# A nanobody interface with cyclin D1

The target is the N-terminal cyclin domain of human G1/S-specific cyclin-D1.

Target sequence: LRAMLKAEETCAPSVSYFKCVQKEVLPSMRKIVATWMLEVCEEQKCEEEVFPLAMNYLDRFLSLEPVKKSRLQLLGATCMFVASKMKETIPLTAEKLCIYTDNSIRPEELLQMELLLVNKLKWNL

Starting nanobody, numbered sequentially along its chain: EVQLVESGGGLVQPGGSLTLSCAASGFTFRYRYMAWYRQAPGKKRELVAAISIRSRAQYMDSVKGRFTISRDNAKNSVYLQMNSLRAEDTAVYYCARIKDIVDYVASWGQGTLVTVSS

A model of the two together, with the target as the first chain:
Amino acid sequence: LRAMLKAEETCAPSVSYFKCVQKEVLPSMRKIVATWMLEVCEEQKCEEEVFPLAMNYLDRFLSLEPVKKSRLQLLGATCMFVASKMKETIPLTAEKLCIYTDNSIRPEELLQMELLLVNKLKWNL
Amino acid sequence: EVQLVESGGGLVQPGGSLTLSCAASGFTFRYRYMAWYRQAPGKKRELVAAISIRSRAQYMDSVKGRFTISRDNAKNSVYLQMNSLRAEDTAVYYCARIKDIVDYVASWGQGTLVTVSS
């Protein structure tokens, strides 16, 4: 299972899921959300491992599930939320992440997306 | 409730300089990406420069090296320093608040006109 998930991760470079899975998400949008995720991790002084792990979750999810462009930031926030919980002693809170979205995302939406994310990744976090 | 107020536009000769300012209110400024866009007559509004929450800047190719975007979180303000101005830079310049990073713009200012002319 881990080898299959690793193959999915390496088989889904920034180009392939943009053609096969995604209808609305473009490479430029991935760059934008990734940069935002990095900036949030730096501002919150997250452990160094958090950003790359969050990006791993993002790319894996985008390889499996079509996402509307209006929900890409929510997905990015959710990936940071889960990655922070996996790697940090004092993880990012849902409320803090929602502030970084200009409160366009409610904490309950983040928690709902978290469940979808971990289910799609089959809890291989 | 959200307000973006641009200033600093005007008439300037080619090769001249202007500084545009945008005063922001009604949202948590320091956590928002901000941008300057411009619209020349008969053209679509285009991104000129963007600045991240940690002040990383991105520029369209034609202004790189001539324009500098900056922000002052204490004053809730974003700036565009425009040097070596050319006739092609003539446009209405708009301050923008980026809400959804892929939908880009949540709010626009009124715009400030920059005219580069002999």

Every structure and binding outcome described here is predicted by computation, and none has been measured.

## CDR2 and the acidic helix

The first variant combines S52N, R54Y and R97H and is computed to be unfavorable relative to the starting design. Originally, binder S52 hydrogen-bonds to target E39, binder R54 forms salt bridges with target E42 and E43, and binder R97 pairs with target D102. The variant cannot be placed reliably on the target, so which substitution matters is unclear.

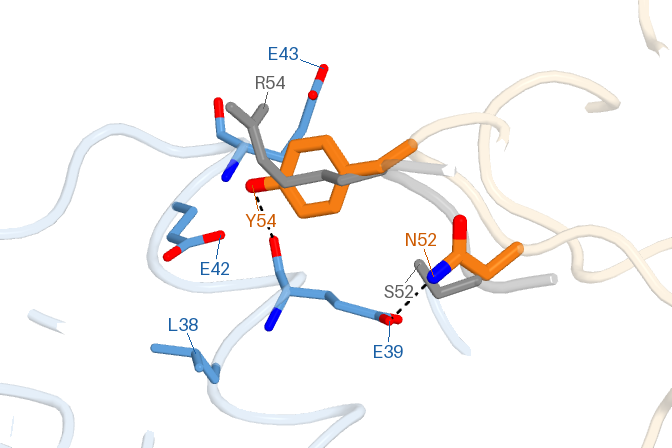
R54Y and S52N near target E39, E42 and E43, with old side chains gray, new ones orange and target residues blue. Each close-up shows one of several predicted models, with close polar atoms joined by dashes; a bond that most other predictions lack is treated as absent in the text.

Pairing Y31D with S52T is expected to hurt. Binder Y31 lies against target I99 and Y100, a largely nonpolar surface that a small, charged aspartate would plausibly cover poorly. Threonine retains a hydroxyl for target E39, although no dependable model shows it in use.

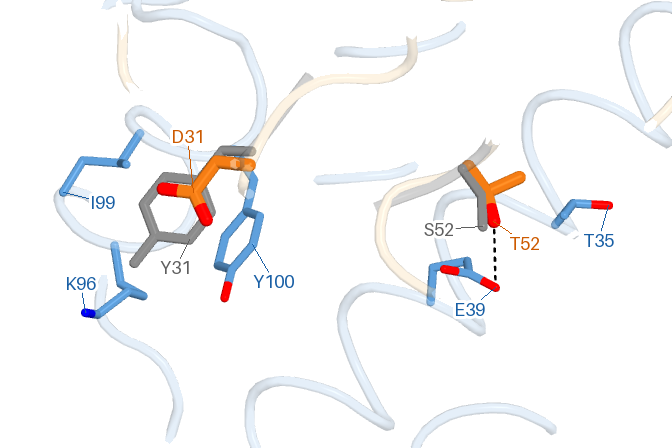
S52T and Y31D with target E39, K96, I99 and Y100.

R54H, R97I and Y104S together are computed to be probably unfavorable. They remove arginines that pair with target E42, E43 and D102, along with a tyrosine that grazes target S28, M29 and I32. The new binding geometry is too uncertain to separate these effects.

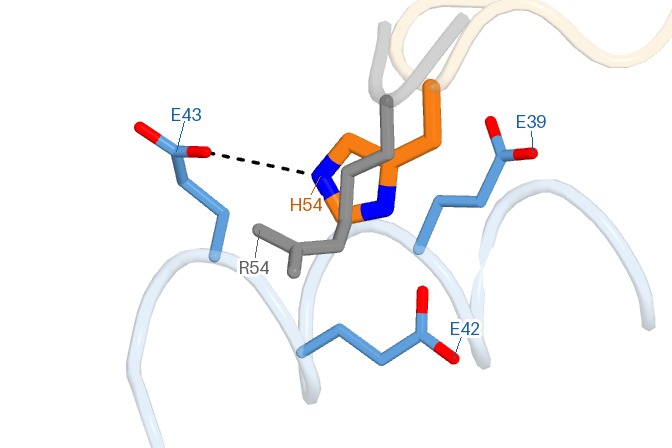
R54H beside target E39, E42 and E43.

A variant carrying I53R, R54Y and K99Y is expected to hurt. Binder I53 nestles among target E39, V40 and Y100, while binder K99 skims target T101. No reliable complex emerges, but a long, charged arginine may suit the partly nonpolar site of binder position 53 poorly, especially beside a new ring.

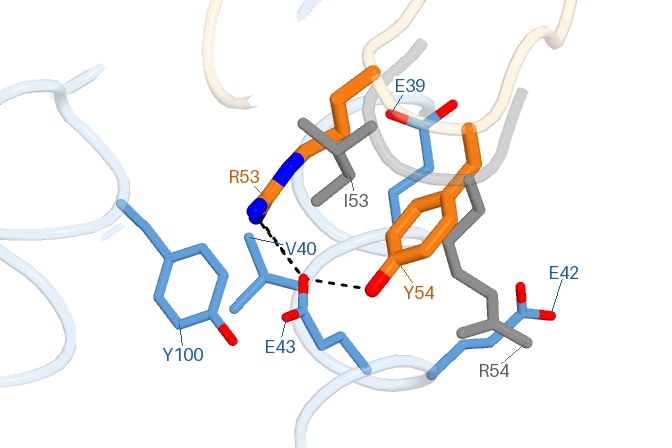
R54Y and I53R with target E39, V40, E42, E43 and Y100.

R32F, S52T and I101V are computed to be neutral as a set. Binder F32 stays against target D102 but loses the arginine's hydrogen bond to the target Y100 backbone. Binder T52 preserves the bond to target E39, and binder V101 keeps target I32 and W36 while releasing V33 and Q73. New contacts from binder Y31 to target K96 and binder K99 to target D102 may offset the losses. The starting design remains the running best.

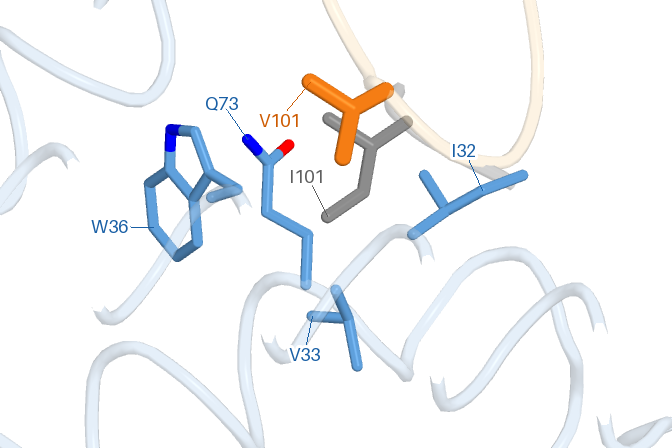
I101V among target I32, V33, W36 and Q73.

The combination of S52Y, R54H and R56E is computed to be unfavorable. Binder R56 normally forms salt bridges with target E39 and E42, so a glutamate there probably meets repulsion. A tyrosine replacing the small serine could also crowd target E39, though there is no trustworthy structure to confirm either idea.

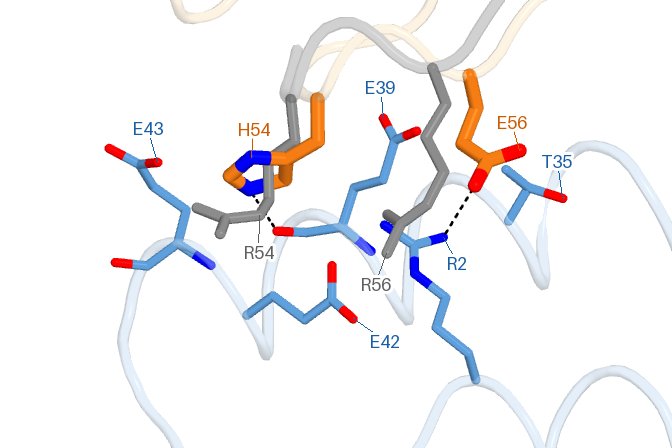
R54H and R56E near target T35, E39, E42 and E43.

## The surfaces under CDR1 and CDR3

Introducing Y31I, I53N and I101W is expected to hurt. Binder I101 fits against target I32, V33, W36 and Q73, where tryptophan may be too large. The other substitutions alter side chains that rest on target Y100, and the variant finds no well-defined position on the target.

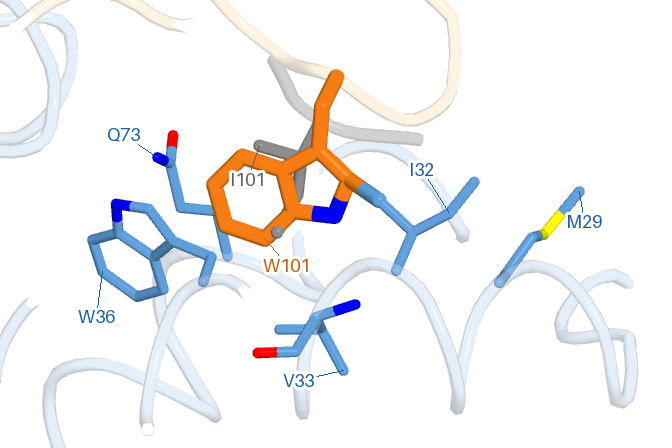
I101W with target M29, I32, V33, W36 and Q73.

With T28Y, R56Y and K99L, the result is computed to be unfavorable. Binder T28 and K99 only brush target D102 and T101, respectively, whereas binder R56 pairs with target E39 and E42. Losing that charge pairing is a reasonable explanation, although the new contacts cannot be assigned.

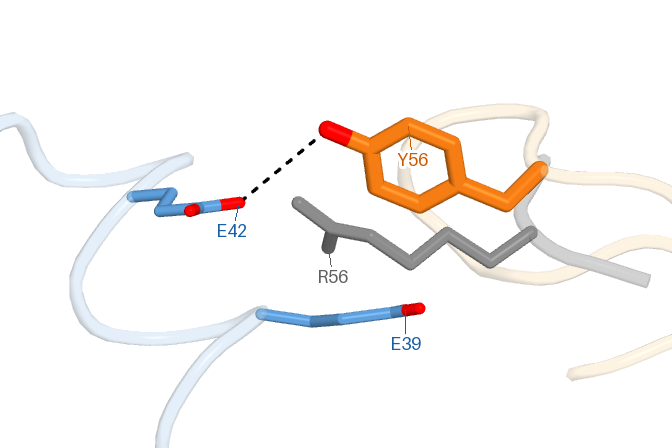
R56Y beside target E39 and E42.

R32Y with D100T is expected to hurt, though with some doubt. Binder R32 hydrogen-bonds to the target Y100 backbone, and binder D100 lightly touches target S70 and Q73. Since phenylalanine is tolerated at binder position 32, losing that bond is an incomplete explanation, and the uncertain model offers no other.

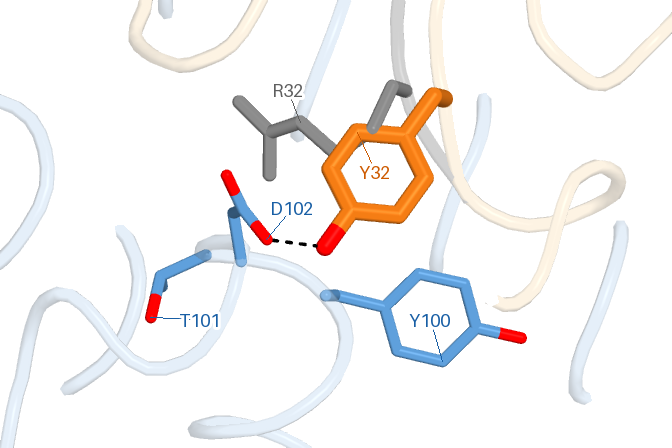
R32Y near target Y100, T101 and D102.

Together, I101V, Y104G and A106G are computed to be strongly favorable, and the variant becomes the running best. Binder V101 gives up target V33 but packs against I32, W36 and Q73, adding a backbone hydrogen bond to target Q73. Neither glycine makes a lasting target contact. Because I101V also appears in a neutral variant, the glycines may contribute by letting CDR3 settle differently, but no substitution is isolated.

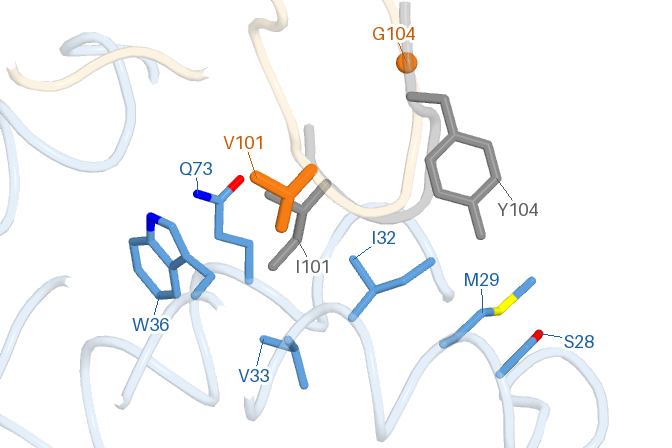
I101V and Y104G with target M29, I32, V33, W36 and Q73.

On this new background, V101S and V102H are expected to hurt greatly. Binder S101 leaves target I32, W36 and Q73 and merely grazes target K69 and S70. Binder H102 takes over the vacated site, hydrogen-bonding to target Q73 and abandoning the valine's contacts with target M29, K69 and L72. The nanobody shifts, and its R32 and I53 lose interactions with target Y100. The nonpolar valine pair seems to hold the interface in register.

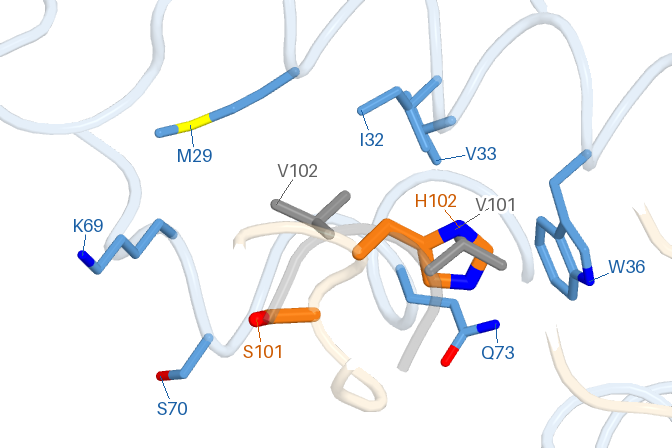
V102H and V101S with target M29, I32, W36, K69, S70 and Q73.

## Between the acidic helix and the D102 loop

I53L, R54G and D103L are expected to make little difference and are not retained. Binder L53 reproduces the isoleucine's contacts, and binder L103 reaches target K69 as well as S70, while binder V102 lets go of that lysine. Binder G54 keeps a backbone hydrogen bond to target E39 but forfeits the salt bridges to E42 and E43. Those bridges thus appear dispensable, unless the other substitutions compensate.

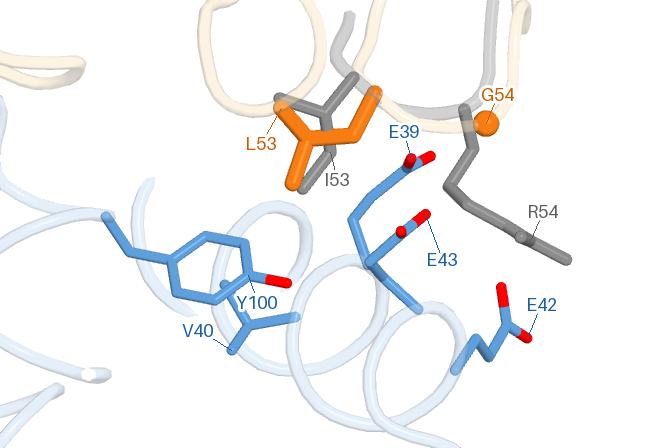
I53L and R54G near target E39, V40, E42, E43 and Y100.

Combining I53L with K99R is expected to help, and both enter the running best. Binder L53 stays against target E39 and Y100, exchanges target V40 for E43, and loses its backbone hydrogen bond to target E39. Binder R99 lies against target D102, as the lysine does. Its broader charged group may suit that acidic loop, but the contacts do not clearly explain the gain.

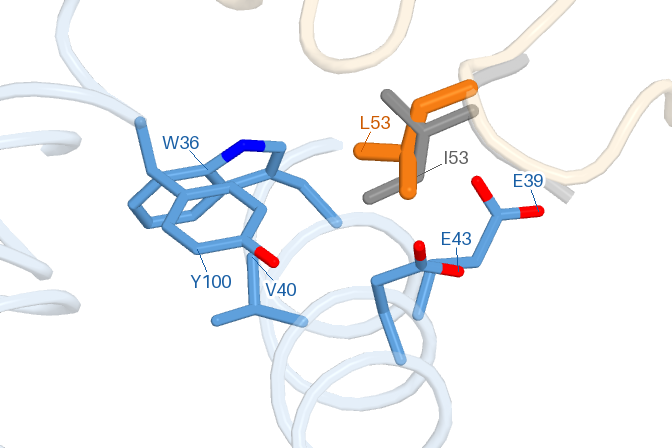
I53L among target W36, E39, V40, E43 and Y100.

The set R32N, Y33L and R56Y is computed to be strongly unfavorable. In the running best, binder R32 bonds to the target Y100 backbone and pairs with target D102. Binder Y33 rests on target W36 and hydrogen-bonds to target E39, which also pairs with binder R56. Disturbing all of these at once may be why no stable placement is predicted.

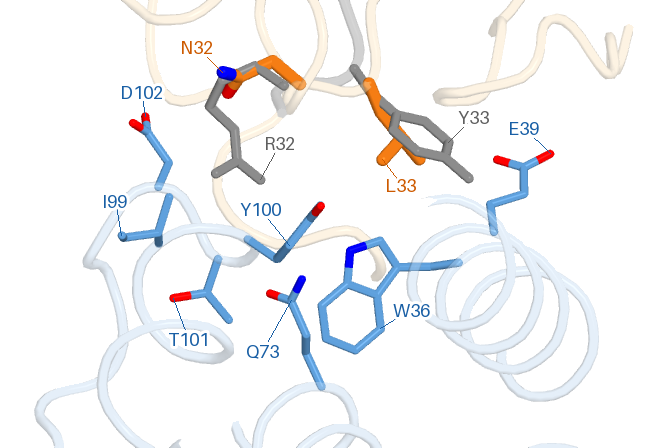
R32N and Y33L with target W36, E39, Y100 and D102.

Little change is expected from S52T with R54K. Binder T52 maintains the hydrogen bond to target E39, and binder K54 keeps a salt bridge to target E43 but not E42. Although binder R32 loses its salt bridge and binder Y33 switches hydrogen-bond partner, these conservative replacements seem tolerated. The running best stands.

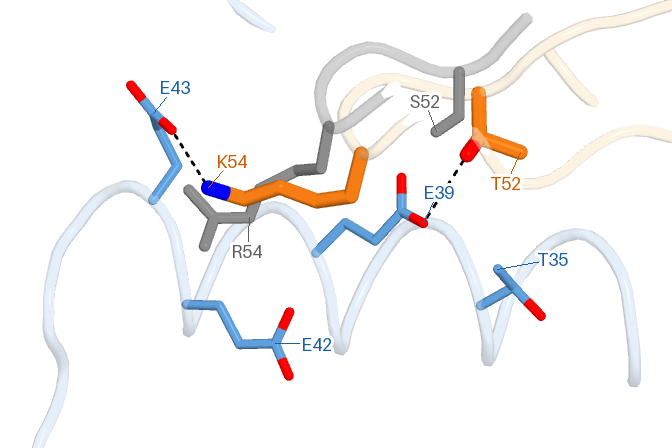
R54K and S52T beside target T35, E39, E42 and E43.

R32F with R54K is computed to be neutral and is not carried forward. Binder F32 touches target D102 without the arginine's salt bridge or its bond to the target backbone, while binder K54 again pairs with target E43. As in the earlier R32F variant, binder Y31 gains a hydrogen bond to target K96, which may compensate.

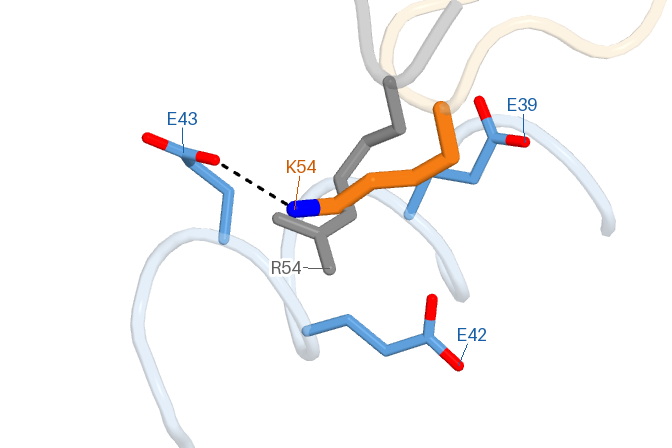
R54K with target E39, E42 and E43.

## CDR1 and the rim of the interface

Y31T, R32K and R54Y are expected to hurt substantially. Binder T31 reaches target I99 but no longer Y100. Binder K32 touches target D102 without the arginine's polar bonds, and binder Y54 retains only target E39. Binder L53 also loses its hold on the acidic helix, suggesting that CDR1 and CDR2 loosen together.

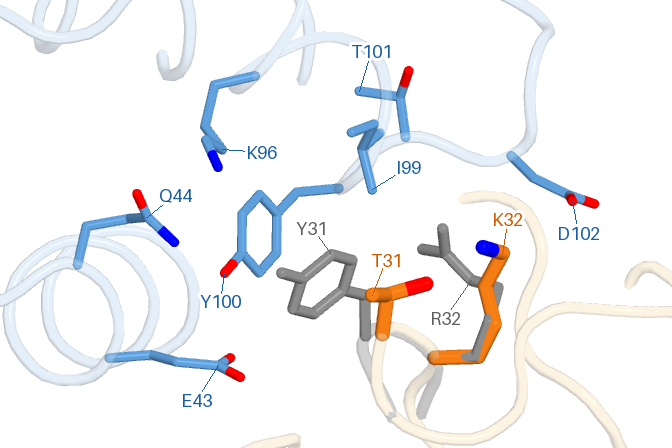
R32K and Y31T near target K96, I99, Y100 and D102.

The pair R30Y and Y31N is computed to be unfavorable. Binder Y30 replaces a salt bridge to target E43 with simple packing, and binder N31 keeps target Y100 but loses I99. Farther away, the salt bridge from binder R32 and the backbone bond from binder V101 disappear, so this part of CDR1 may help seat the rest of the interface.

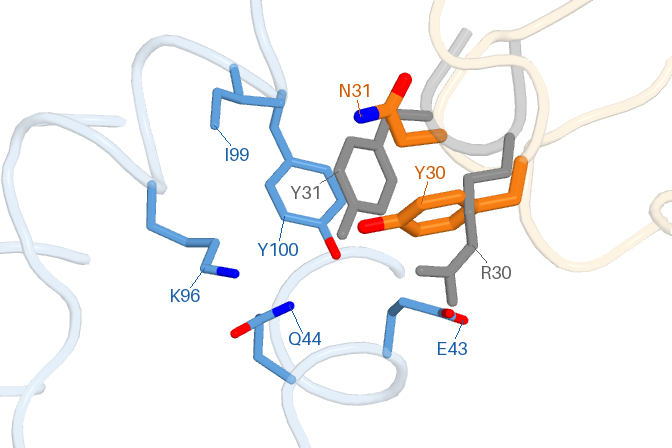
Y31N and R30Y with target E43, K96, I99 and Y100.

A variant with R54K, Q58N and D103M is computed to be favorable and becomes the running best. Binder K54 touches target E39 and pairs with E43, releasing E42, while binder position 58 has no persistent target contact before or after. Binder M103 adds target K69 to the aspartate's contact with S70, and binder Y31 bonds to target K96. R54K otherwise appears in neutral variants, so methionine lying along the target lysine is a plausible contributor, although leucine makes similar contacts in a variant with no net gain.

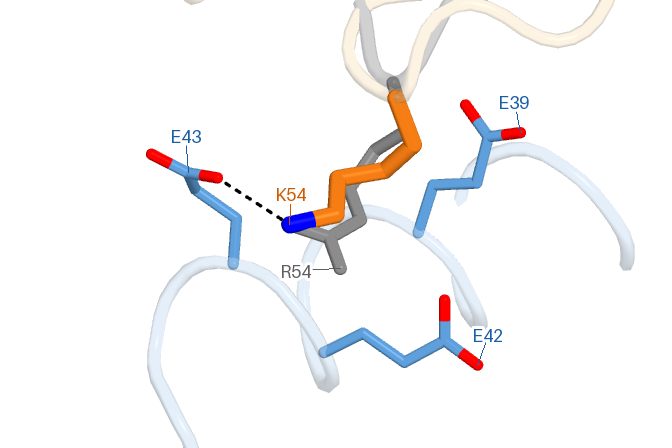
R54K near target E39, E42 and E43.

## The interface as a whole

This last variant is the best overall and is computed to be far more favorable than the start. It carries I53L, R54K, Q58N, K99R, I101V, D103M, Y104G and A106G.

Final sequence: EVQLVESGGGLVQPGGSLTLSCAASGFTFRYRYMAWYRQAPGKKRELVAAISLKSRANYMDSVKGRFTISRDNAKNSVYLQMNSLRAEDTAVYYCARIRDVVMGVGSWGQGTLVTVSS

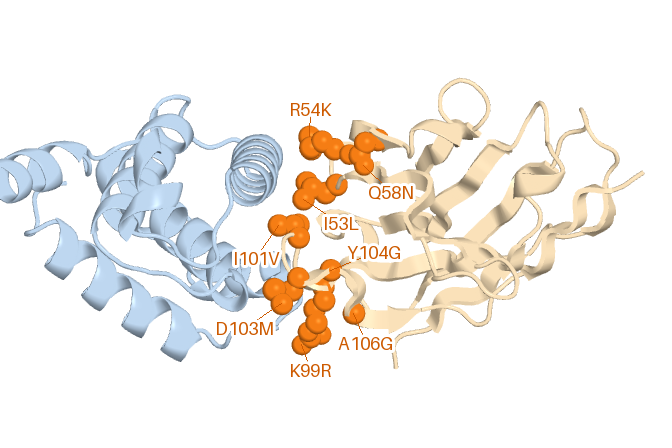
The whole final complex, with the target pale blue, the binder pale orange and side chains that differ from the start as orange spheres.

The predictions favor a binder that pairs compact nonpolar packing with positive charge near the target's acidic groups. Because substitutions always come in groups, each positional preference is an inference. Valines at binder 101 and 102 cover the patch formed by target M29, I32, W36 and L72, and the best design follows them with methionine at 103 and glycines at 104 and 106. Tyrosine at binder 31 covers target I99 and Y100, tyrosine at binder 33 links target W36 and E39, and leucine or isoleucine suits binder 53.

Along the acidic helix, the predictions favor a small hydroxyl side chain at binder 52 and arginine at binder 56, both facing target E39, with binder R30 and K54 facing target E43. Binder 54 also accepts arginine or even glycine. Binder R32, R97 and R99 surround target D102, although phenylalanine is tolerated at binder 32.

The features to avoid are those seen only in variants predicted to bind less well: rings at binder 54, loss of tyrosine at 31 or 33, loss of positive charge at 30, 56, 97 or 99, polar side chains at 53, 101 or 102, and bulky aromatics at 52 or 101.